The target is a superoxide dismutase copper/zinc binding domain-containing protein from Pilimelia, possibly just one domain of it.

Target sequence: MQGYGRVMAATLGVALGLAAMAPATAAGPRTLHGSGKATDDGAGGAFRHDPKLVPDGTSIHLTAASLSTGVTRTTLTVRGLLPNRTYGAHLHAKACTTDPAASGPHYQHEPSTDPHAANPRNEVWLDVTTDANGTAVTAAENPWELRAAPGALVIHADPTNHDHNPGQAGARVACLPLTAE

Starting minibinder: QSVDDVVALAREELRGFEELRREGGDPAFLRRAYEEEADFIRRQLGADTPEGKALLREVADALRRLDREAQ

Backbone model:
């Protein structure tokens, strides 16, 4: 109901036509990057929240690009985690601190409080299953461009649930700060 | 639309896999990573474009190196 906000701006401006080509509307970031070793205080470039599940020397590396084809591809590499284990991993909206909760909720393309909005198409899910060396690489491909900058890549204790309690993966065990461009 | 960003990303990803190989990464795991990379290249560039062909050749070369070192 547009009661009294309806003002027809039929002002045919005699604009002095100095149309500077304004920059196009701001878009979300084109790339994300993070790299660091997980330490309790974050001094290594990433935070460790659970030293039982994230050993000394664990390193985490992430790149993402919103490509001209309309796809965002995100690649996560981990080294030195526990061997032969699946960890849930997701992009989160907020930045890392020593507090595991600081990274906030999962980044969502379409933000929603509906539990079913937590799914691998609306979020970026990067579960890793480590080899005998504790190494894994995984990629996610989403059919959309980032609209905002996720603050963190969070590694969880357990595999990401797909059906019951979707998106849940247990405790946050490590957090990688992300830089966006 | 240009696909230069897709090519650049694919090359960066392949460099990352080569680093993991040099560090002694599990050959079976790396093979799966290279195979998924080839699938990405096909989806985004196509197998018959000049860019797709060049990158798929790089993946094939990397898989051959991986196989030689796993022996």

All structures and binding changes described here came from computational prediction, and none was observed in an experiment.

## Mutant 1: D5Y

In the binder's first helix, D5 lay against target L67 and hydrogen-bonded to the backbone and side chain of target S68. Predicted affinity decreased sharply with D5Y, and the starting design remained the running best. The mutant could not be placed reliably on the target. Tyrosine cannot mimic a short carboxylate, and the starting design may have been sensitive to losing that hold on the S68 loop.

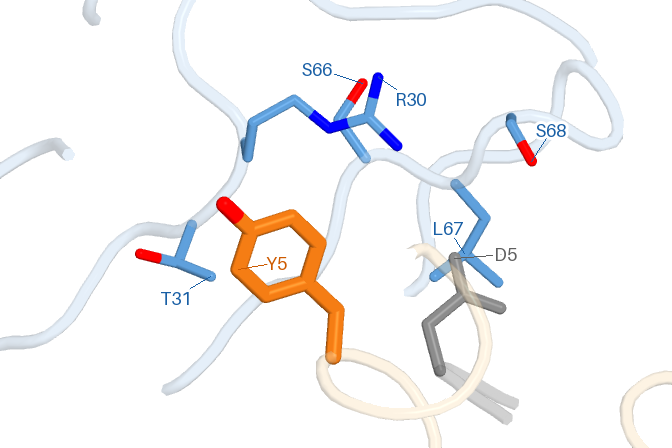
D5Y near target R30, L67 and S68, with the old side chain in gray, the new one in orange and target residues in blue. Here and below, any dashes link polar atoms that lie close in one sampled model; a bond that most other predictions lack is treated as absent in the text.

## Mutant 2: L9E+R43K

Binder L9 nestled against target A65, L67 and R73, while R43, in the second helix, formed a salt bridge with target E141 close to the like-charged R73. The pair was expected to reduce affinity greatly and was dropped. No dependable binding mode emerged. Putting a charge against a largely nonpolar patch is a plausible cause, although the shorter lysine may also have contributed.

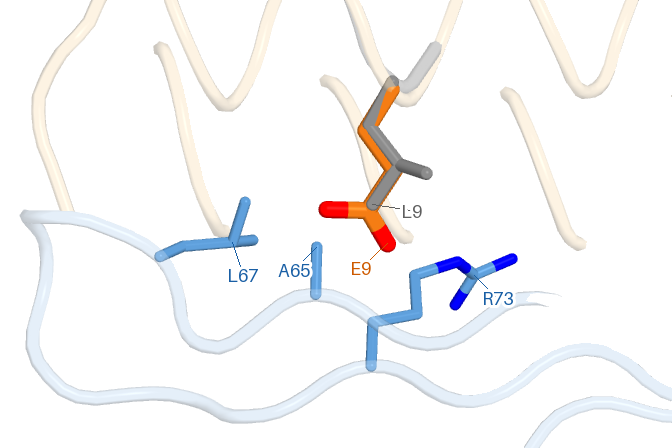
L9E, overlaid on the starting design's pose, with target A65, L67 and R73.

## Mutant 3: E13Q+E23M

Both substitutions removed acids from the first helix. Binder E13 had paired with target R73 and hydrogen-bonded to T75, and binder E23 had paired with target R79. The modelled interaction got much weaker, so neither was kept. The binder's position became uncertain. Losing both charge pairs at once may have been too much for this design, but their separate effects are unknown.

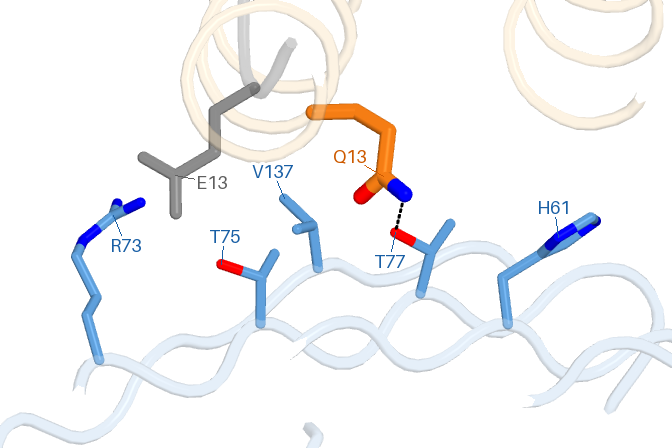
E13Q with target H61, R73, T75, T77 and V137.

## Mutant 4: F29E+E36T

In the second helix, binder F29 covered target A136 and V137, and binder E36 made a salt bridge with target R73. This mutant was expected to be a far weaker binder and was discarded. E29 hydrogen-bonded to the backbone of target V137, T36 scarcely reached R73, and binder S2 and D5 lost contacts with target L67 and S68. An acid near target D131 could be unfavorable, though the two substitutions cannot be judged separately.

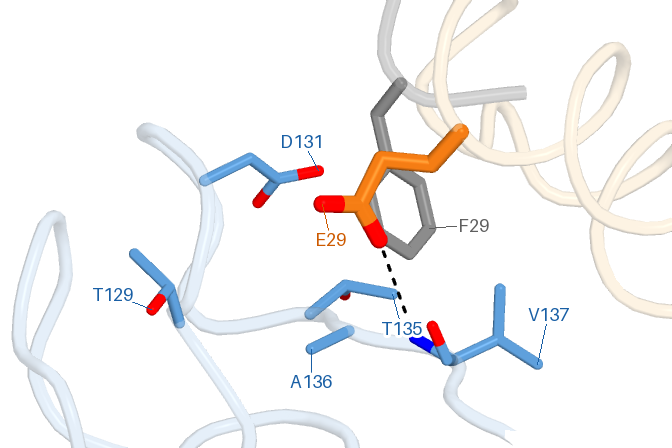
F29E with target D131, T135, A136 and V137.

## Mutant 5: G16I

Binder G16, in the first helix, had no steady contact with the target. G16I was predicted to boost binding, and this mutant became the running best. The isoleucine only grazed target H61 and T77, while binder E19 gained a salt bridge with target R79. Glycine is flexible and poorly suited to helices, so the benefit may have come from a steadier helix as well as from filling a little empty space.

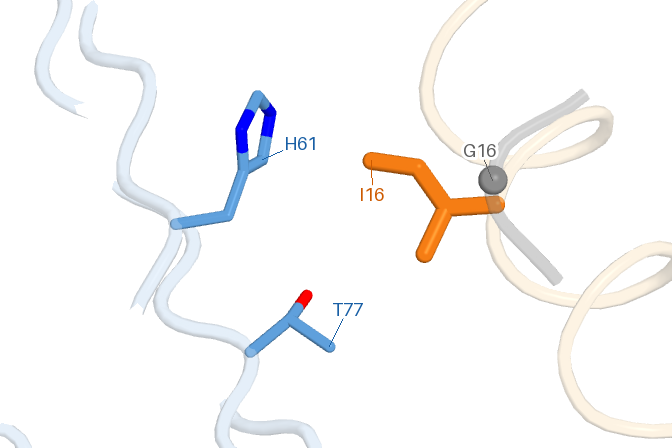
G16I with target H61 and T77.

## Mutant 6: Q44H

Binder Q44, in the second helix, had hydrogen-bonded to target T69 and E141. With histidine there, predicted affinity decreased, leaving G16I as the running best. H44 retained those bonds and added packing against target T69 and V71, and binder D5 gained a salt bridge with target R30. These contacts do not explain the loss: a longer list of interactions need not mean a better design.

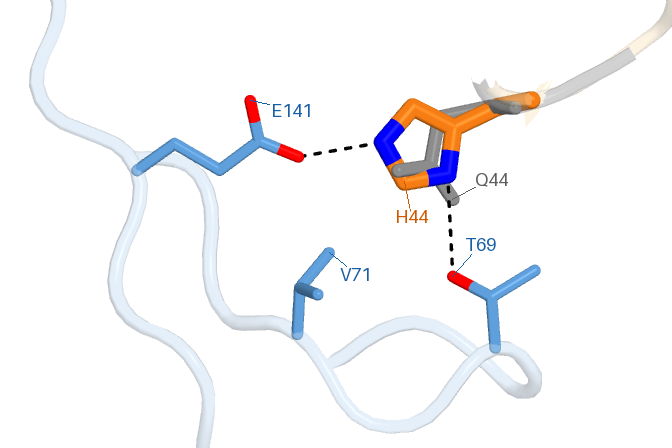
Q44H with target T69, V71 and E141.

## Mutant 7: G25A+F29Q

Binder G25, in the loop between the helices, lightly touched target D131, and F29 rested on target A136 and V137. Together the substitutions were expected to enhance affinity, and both joined G16I in the running best.

A25 brushed target D131, N133 and T135. Q29 stayed against A136 and hydrogen-bonded to D131 and the backbone of T135 and V137. A neutral amide suits exposed strand backbone, and alanine may have stiffened the binder's loop, but neither substitution can take the credit alone.

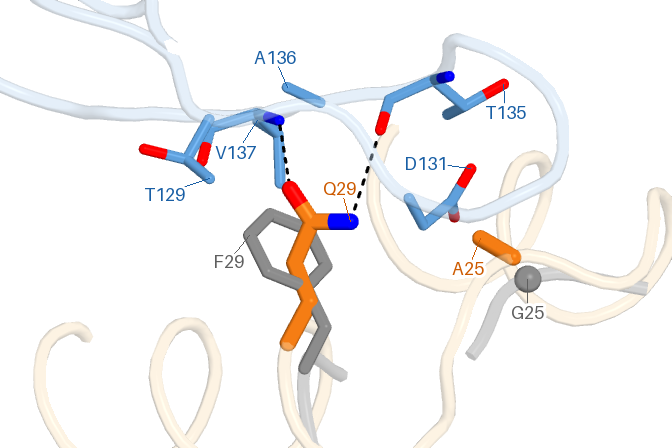
G25A+F29Q with target D131, T135, A136 and V137.

## Mutant 8: A33M+Q44H

In the running best, binder A33 just reached target V137 from the second helix, and Q44 hydrogen-bonded to target T69. Predicted affinity hardly moved, and the pair was not adopted. M33 lay across target V137 and T138, while H44 again engaged T69, V71 and E141. However, binder Q29 lost its bond to target D131, and binder E36 its salt bridge to R73. Gains and losses may have cancelled.

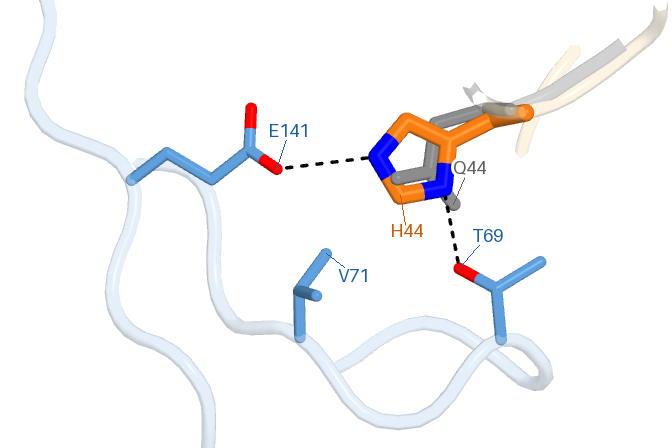
Q44H with target T69, V71 and E141.

## Mutant 9: F17Y+E23A

Binder F17 sat against target V137, and E23 both touched and paired with target R79. The modelled interaction was about as strong as before, so the running best stood. Y17 preserved the V137 contact, whereas A23 made only glancing contact with R79. The salt bridge from position 23 thus appeared dispensable here, unless the tyrosine offset its loss.

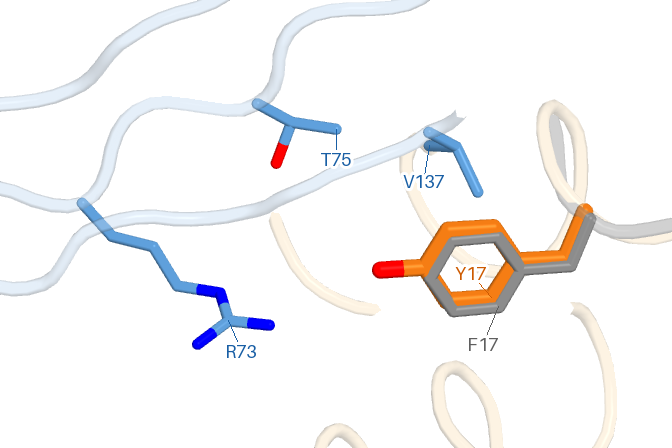
F17Y with target R73, T75 and V137.

## Mutant 10: I16K+D26Q

Binder I16 skimmed target H61, T77 and V137, and the loop residue D26 touched target D131 and bonded to it through the backbone. The combination was predicted to diminish binding and was set aside. K16 packed more closely against H61 and T77, but Q26 lost the hydrogen bond, and binder E36 no longer paired with target R73. Either a positive charge near the target's arginines or a disturbed binder loop could have been responsible.

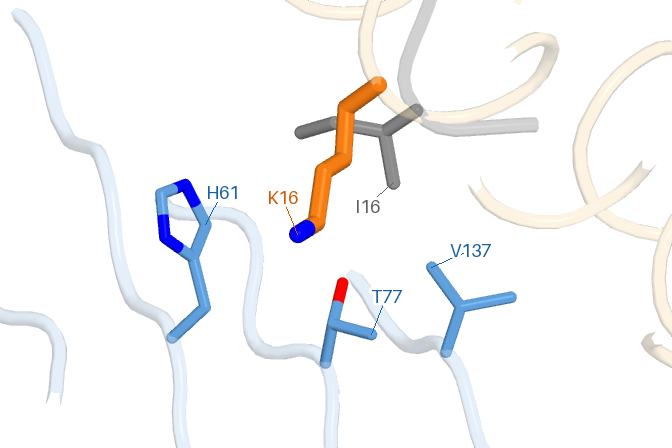
I16K with target H61, T77 and V137.

## Mutant 11: F17L

This substitution replaced the binder's aromatic ring beside target V137 with a smaller aliphatic group. Predicted affinity was essentially unchanged, and F17 was retained. Leucine still met V137. Taken with the earlier tyrosine, this suggested that the position needed no particular ring, and that a reasonably large hydrophobic surface would serve.

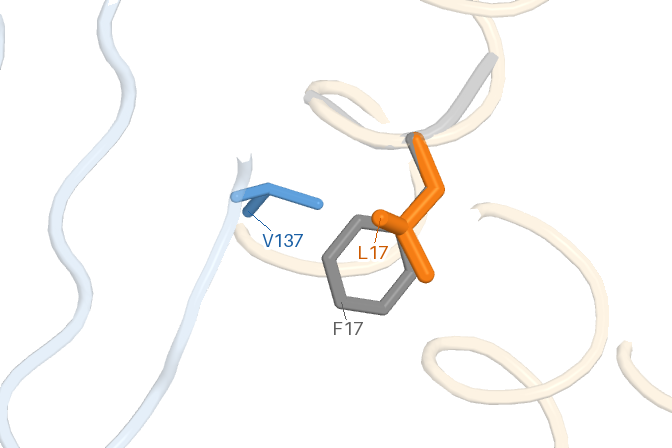
F17L with target V137.

## Mutant 12: A33M

Binder A33, with its faint contact to target V137, was now changed alone. The mutant was expected to be neither a stronger nor a weaker binder and was not carried forward. Methionine again covered target V137 and T138, and binder Q29 again gained packing with V137 while losing its bond to D131. The longer side chain seemed to rearrange local contacts without net benefit.

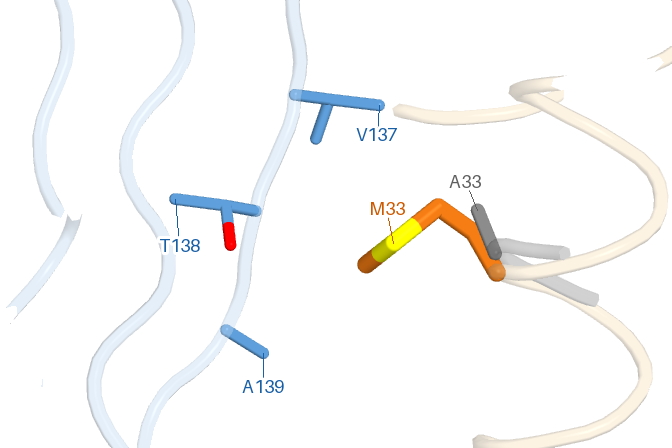
A33M with target V137, T138 and A139.

## Mutant 13: E13Y+Q29L

Binder E13 had engaged target R73 and T75, while Q29 had bonded to target D131 and the T135 and V137 backbone. The modelled interaction got weaker, and the running best stayed in place.

Y13 gave up R73 for packing and hydrogen bonds with target T63 and T75. L29 touched D131, A136 and V137 without hydrogen bonding. Binder S2 and D5 also lost contacts at target L67 and S68. The bulky tyrosine may have shifted the first helix, although this pair alone could not establish the cause.

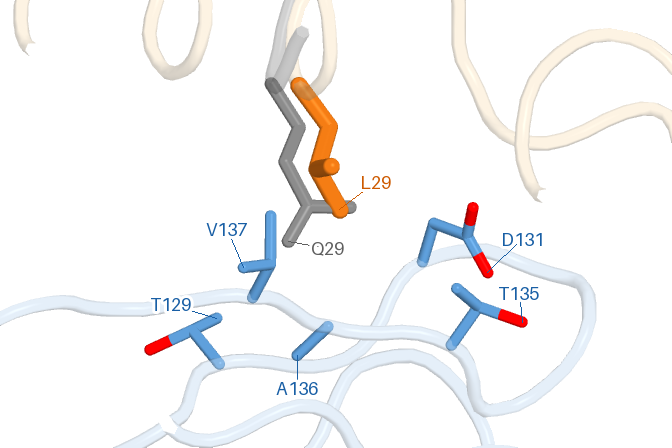
Q29L with target D131, T135, A136 and V137.

## Mutant 14: E12D+E23D

Two acids in the binder's first helix were shortened: E12, which grazed target H61 and T63, and E23, which paired with target R79. No appreciable change in affinity was predicted, and both glutamates stayed. D12 still brushed T63, and D23 kept the salt bridge, probably because a long, flexible arginine can accommodate partners of different lengths.

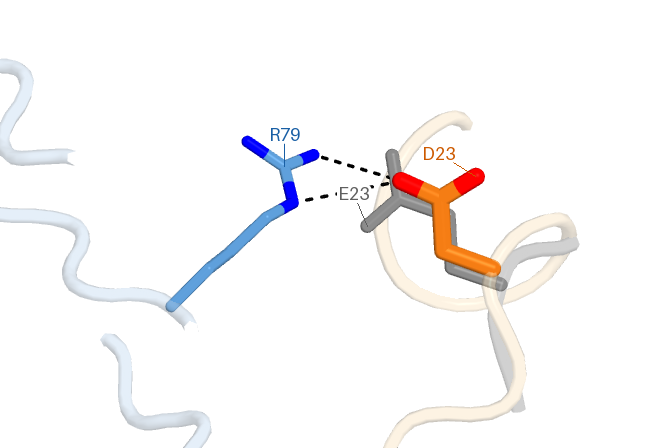
E23D with target R79.

## Mutant 15: D5Y

D5Y returned, this time in the running best, where binder D5 still contacted target L67 and S68. Predicted binding held roughly steady, and the substitution was not taken up. Y5 settled against target R30 and T31, binder L9 moved from L67 toward T63 and A64, and binder S2 let go of S68.

The same substitution had greatly reduced predicted affinity in the starting design. The three substitutions adopted since then may have made the binder less dependent on this end of the interface.

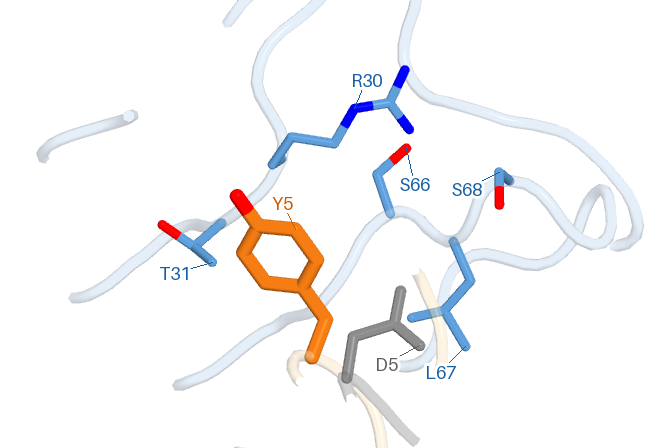
D5Y with target R30, T31, L67 and S68.

## Mutant 16: Q29L

Tested alone, Q29L removed the binder amide that bonded to target D131, T135 and V137. Predicted affinity stayed about level, so Q29 remained. Leucine rested against D131 and A136, apparently an adequate exchange for the hydrogen bonds. Those bonds were therefore unlikely to be the whole explanation for mutant 7, and the loss in mutant 13 pointed to E13Y, alone or in combination.

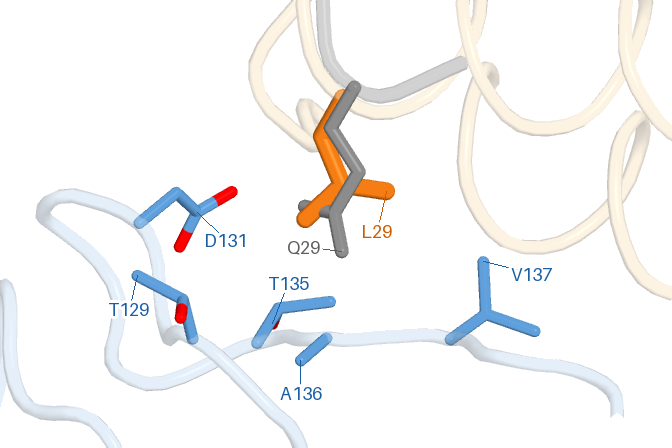
Q29L with target D131, T135, A136 and V137.

## Mutant 17: D5H

Histidine replaced binder D5 and its contacts with target L67 and S68. The modelled interaction got neither stronger nor weaker, and the running best was unchanged. H5 made only faint contact with target R30 and L67, and binder S2 released S68. Meanwhile binder E13, I16 and L20 gained packing against target T75, T77 and T135, respectively, which may have compensated.

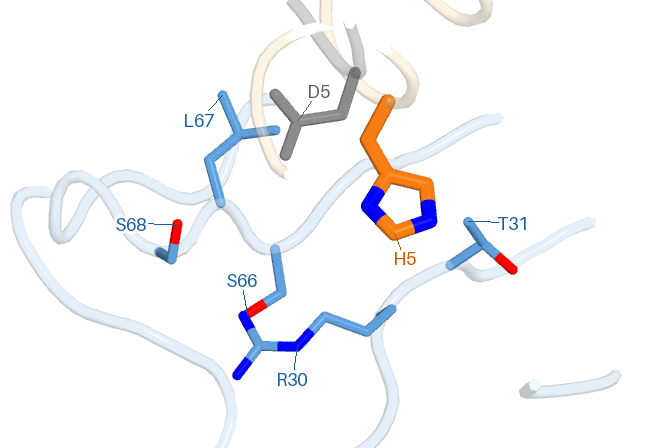
D5H with target R30, L67 and S68.

## Mutant 18: E13D

This substitution shortened the binder acid that paired with target R73 and bonded to T75. It was expected to leave affinity much the same and was not kept. D13 lost the salt bridge but hydrogen-bonded to target T63 and T75, while binder S2 and D5 lost contacts at L67 and S68. Mutant 13 had shown similar losses, so tyrosine's bulk or lack of charge seemed a likelier liability than the missing bridge itself.

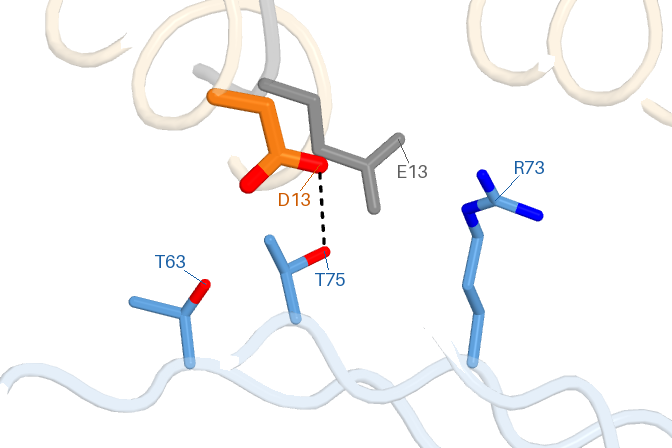
E13D with target T63, R73 and T75.

## The best design and what the target favors

The best design was mutant 7, carrying G16I+G25A+F29Q. It had a confidently modelled interface and was expected to be a much stronger binder than the starting design.

Final sequence: QSVDDVVALAREELRIFEELRREGADPAQLRRAYEEEADFIRRQLGADTPEGKALLREVADALRRLDREAQ

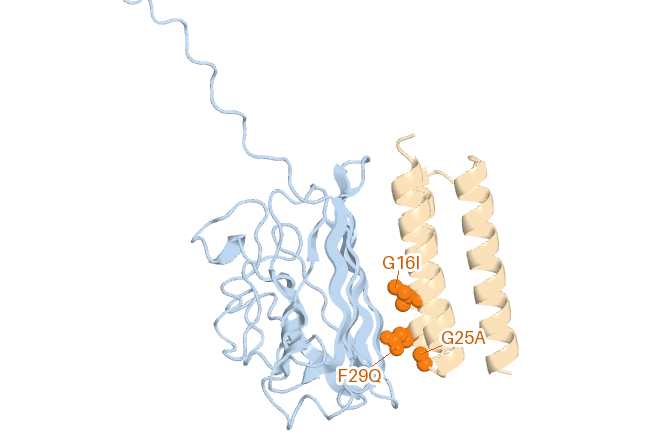
The final complex, with the target in pale blue, the binder in pale orange and the side chains changed from the start as orange spheres.

The predictions favored two helices laid across the target's strands. Hydrophobic binder residues V6, L9 and F40 gathered around target L67, while F17 and L20 covered V137, with leucine serving equally well at position 17. Binder E13, E36 and E37 surrounded target R73, E23 met R79, and R43 met E141. An acid of either length suited positions 13 and 23, although neither salt bridge appeared indispensable in the best design. Several of the other contacts were never tested separately.

The predicted gains came from isoleucine at binder position 16 and from alanine at 25 together with glutamine at 29, where neutral leucine also worked. Position 5 became tolerant only in the improved design, and extra bulk at 33 brought no benefit.

The predictions argued for keeping glutamine at binder position 44 and avoiding tyrosine at 13. With less certainty, because the substitutions came in pairs, they also disfavored acids at 9 or 29, lysine at 16 with glutamine at 26, and removing the acids at 13 and 23 together.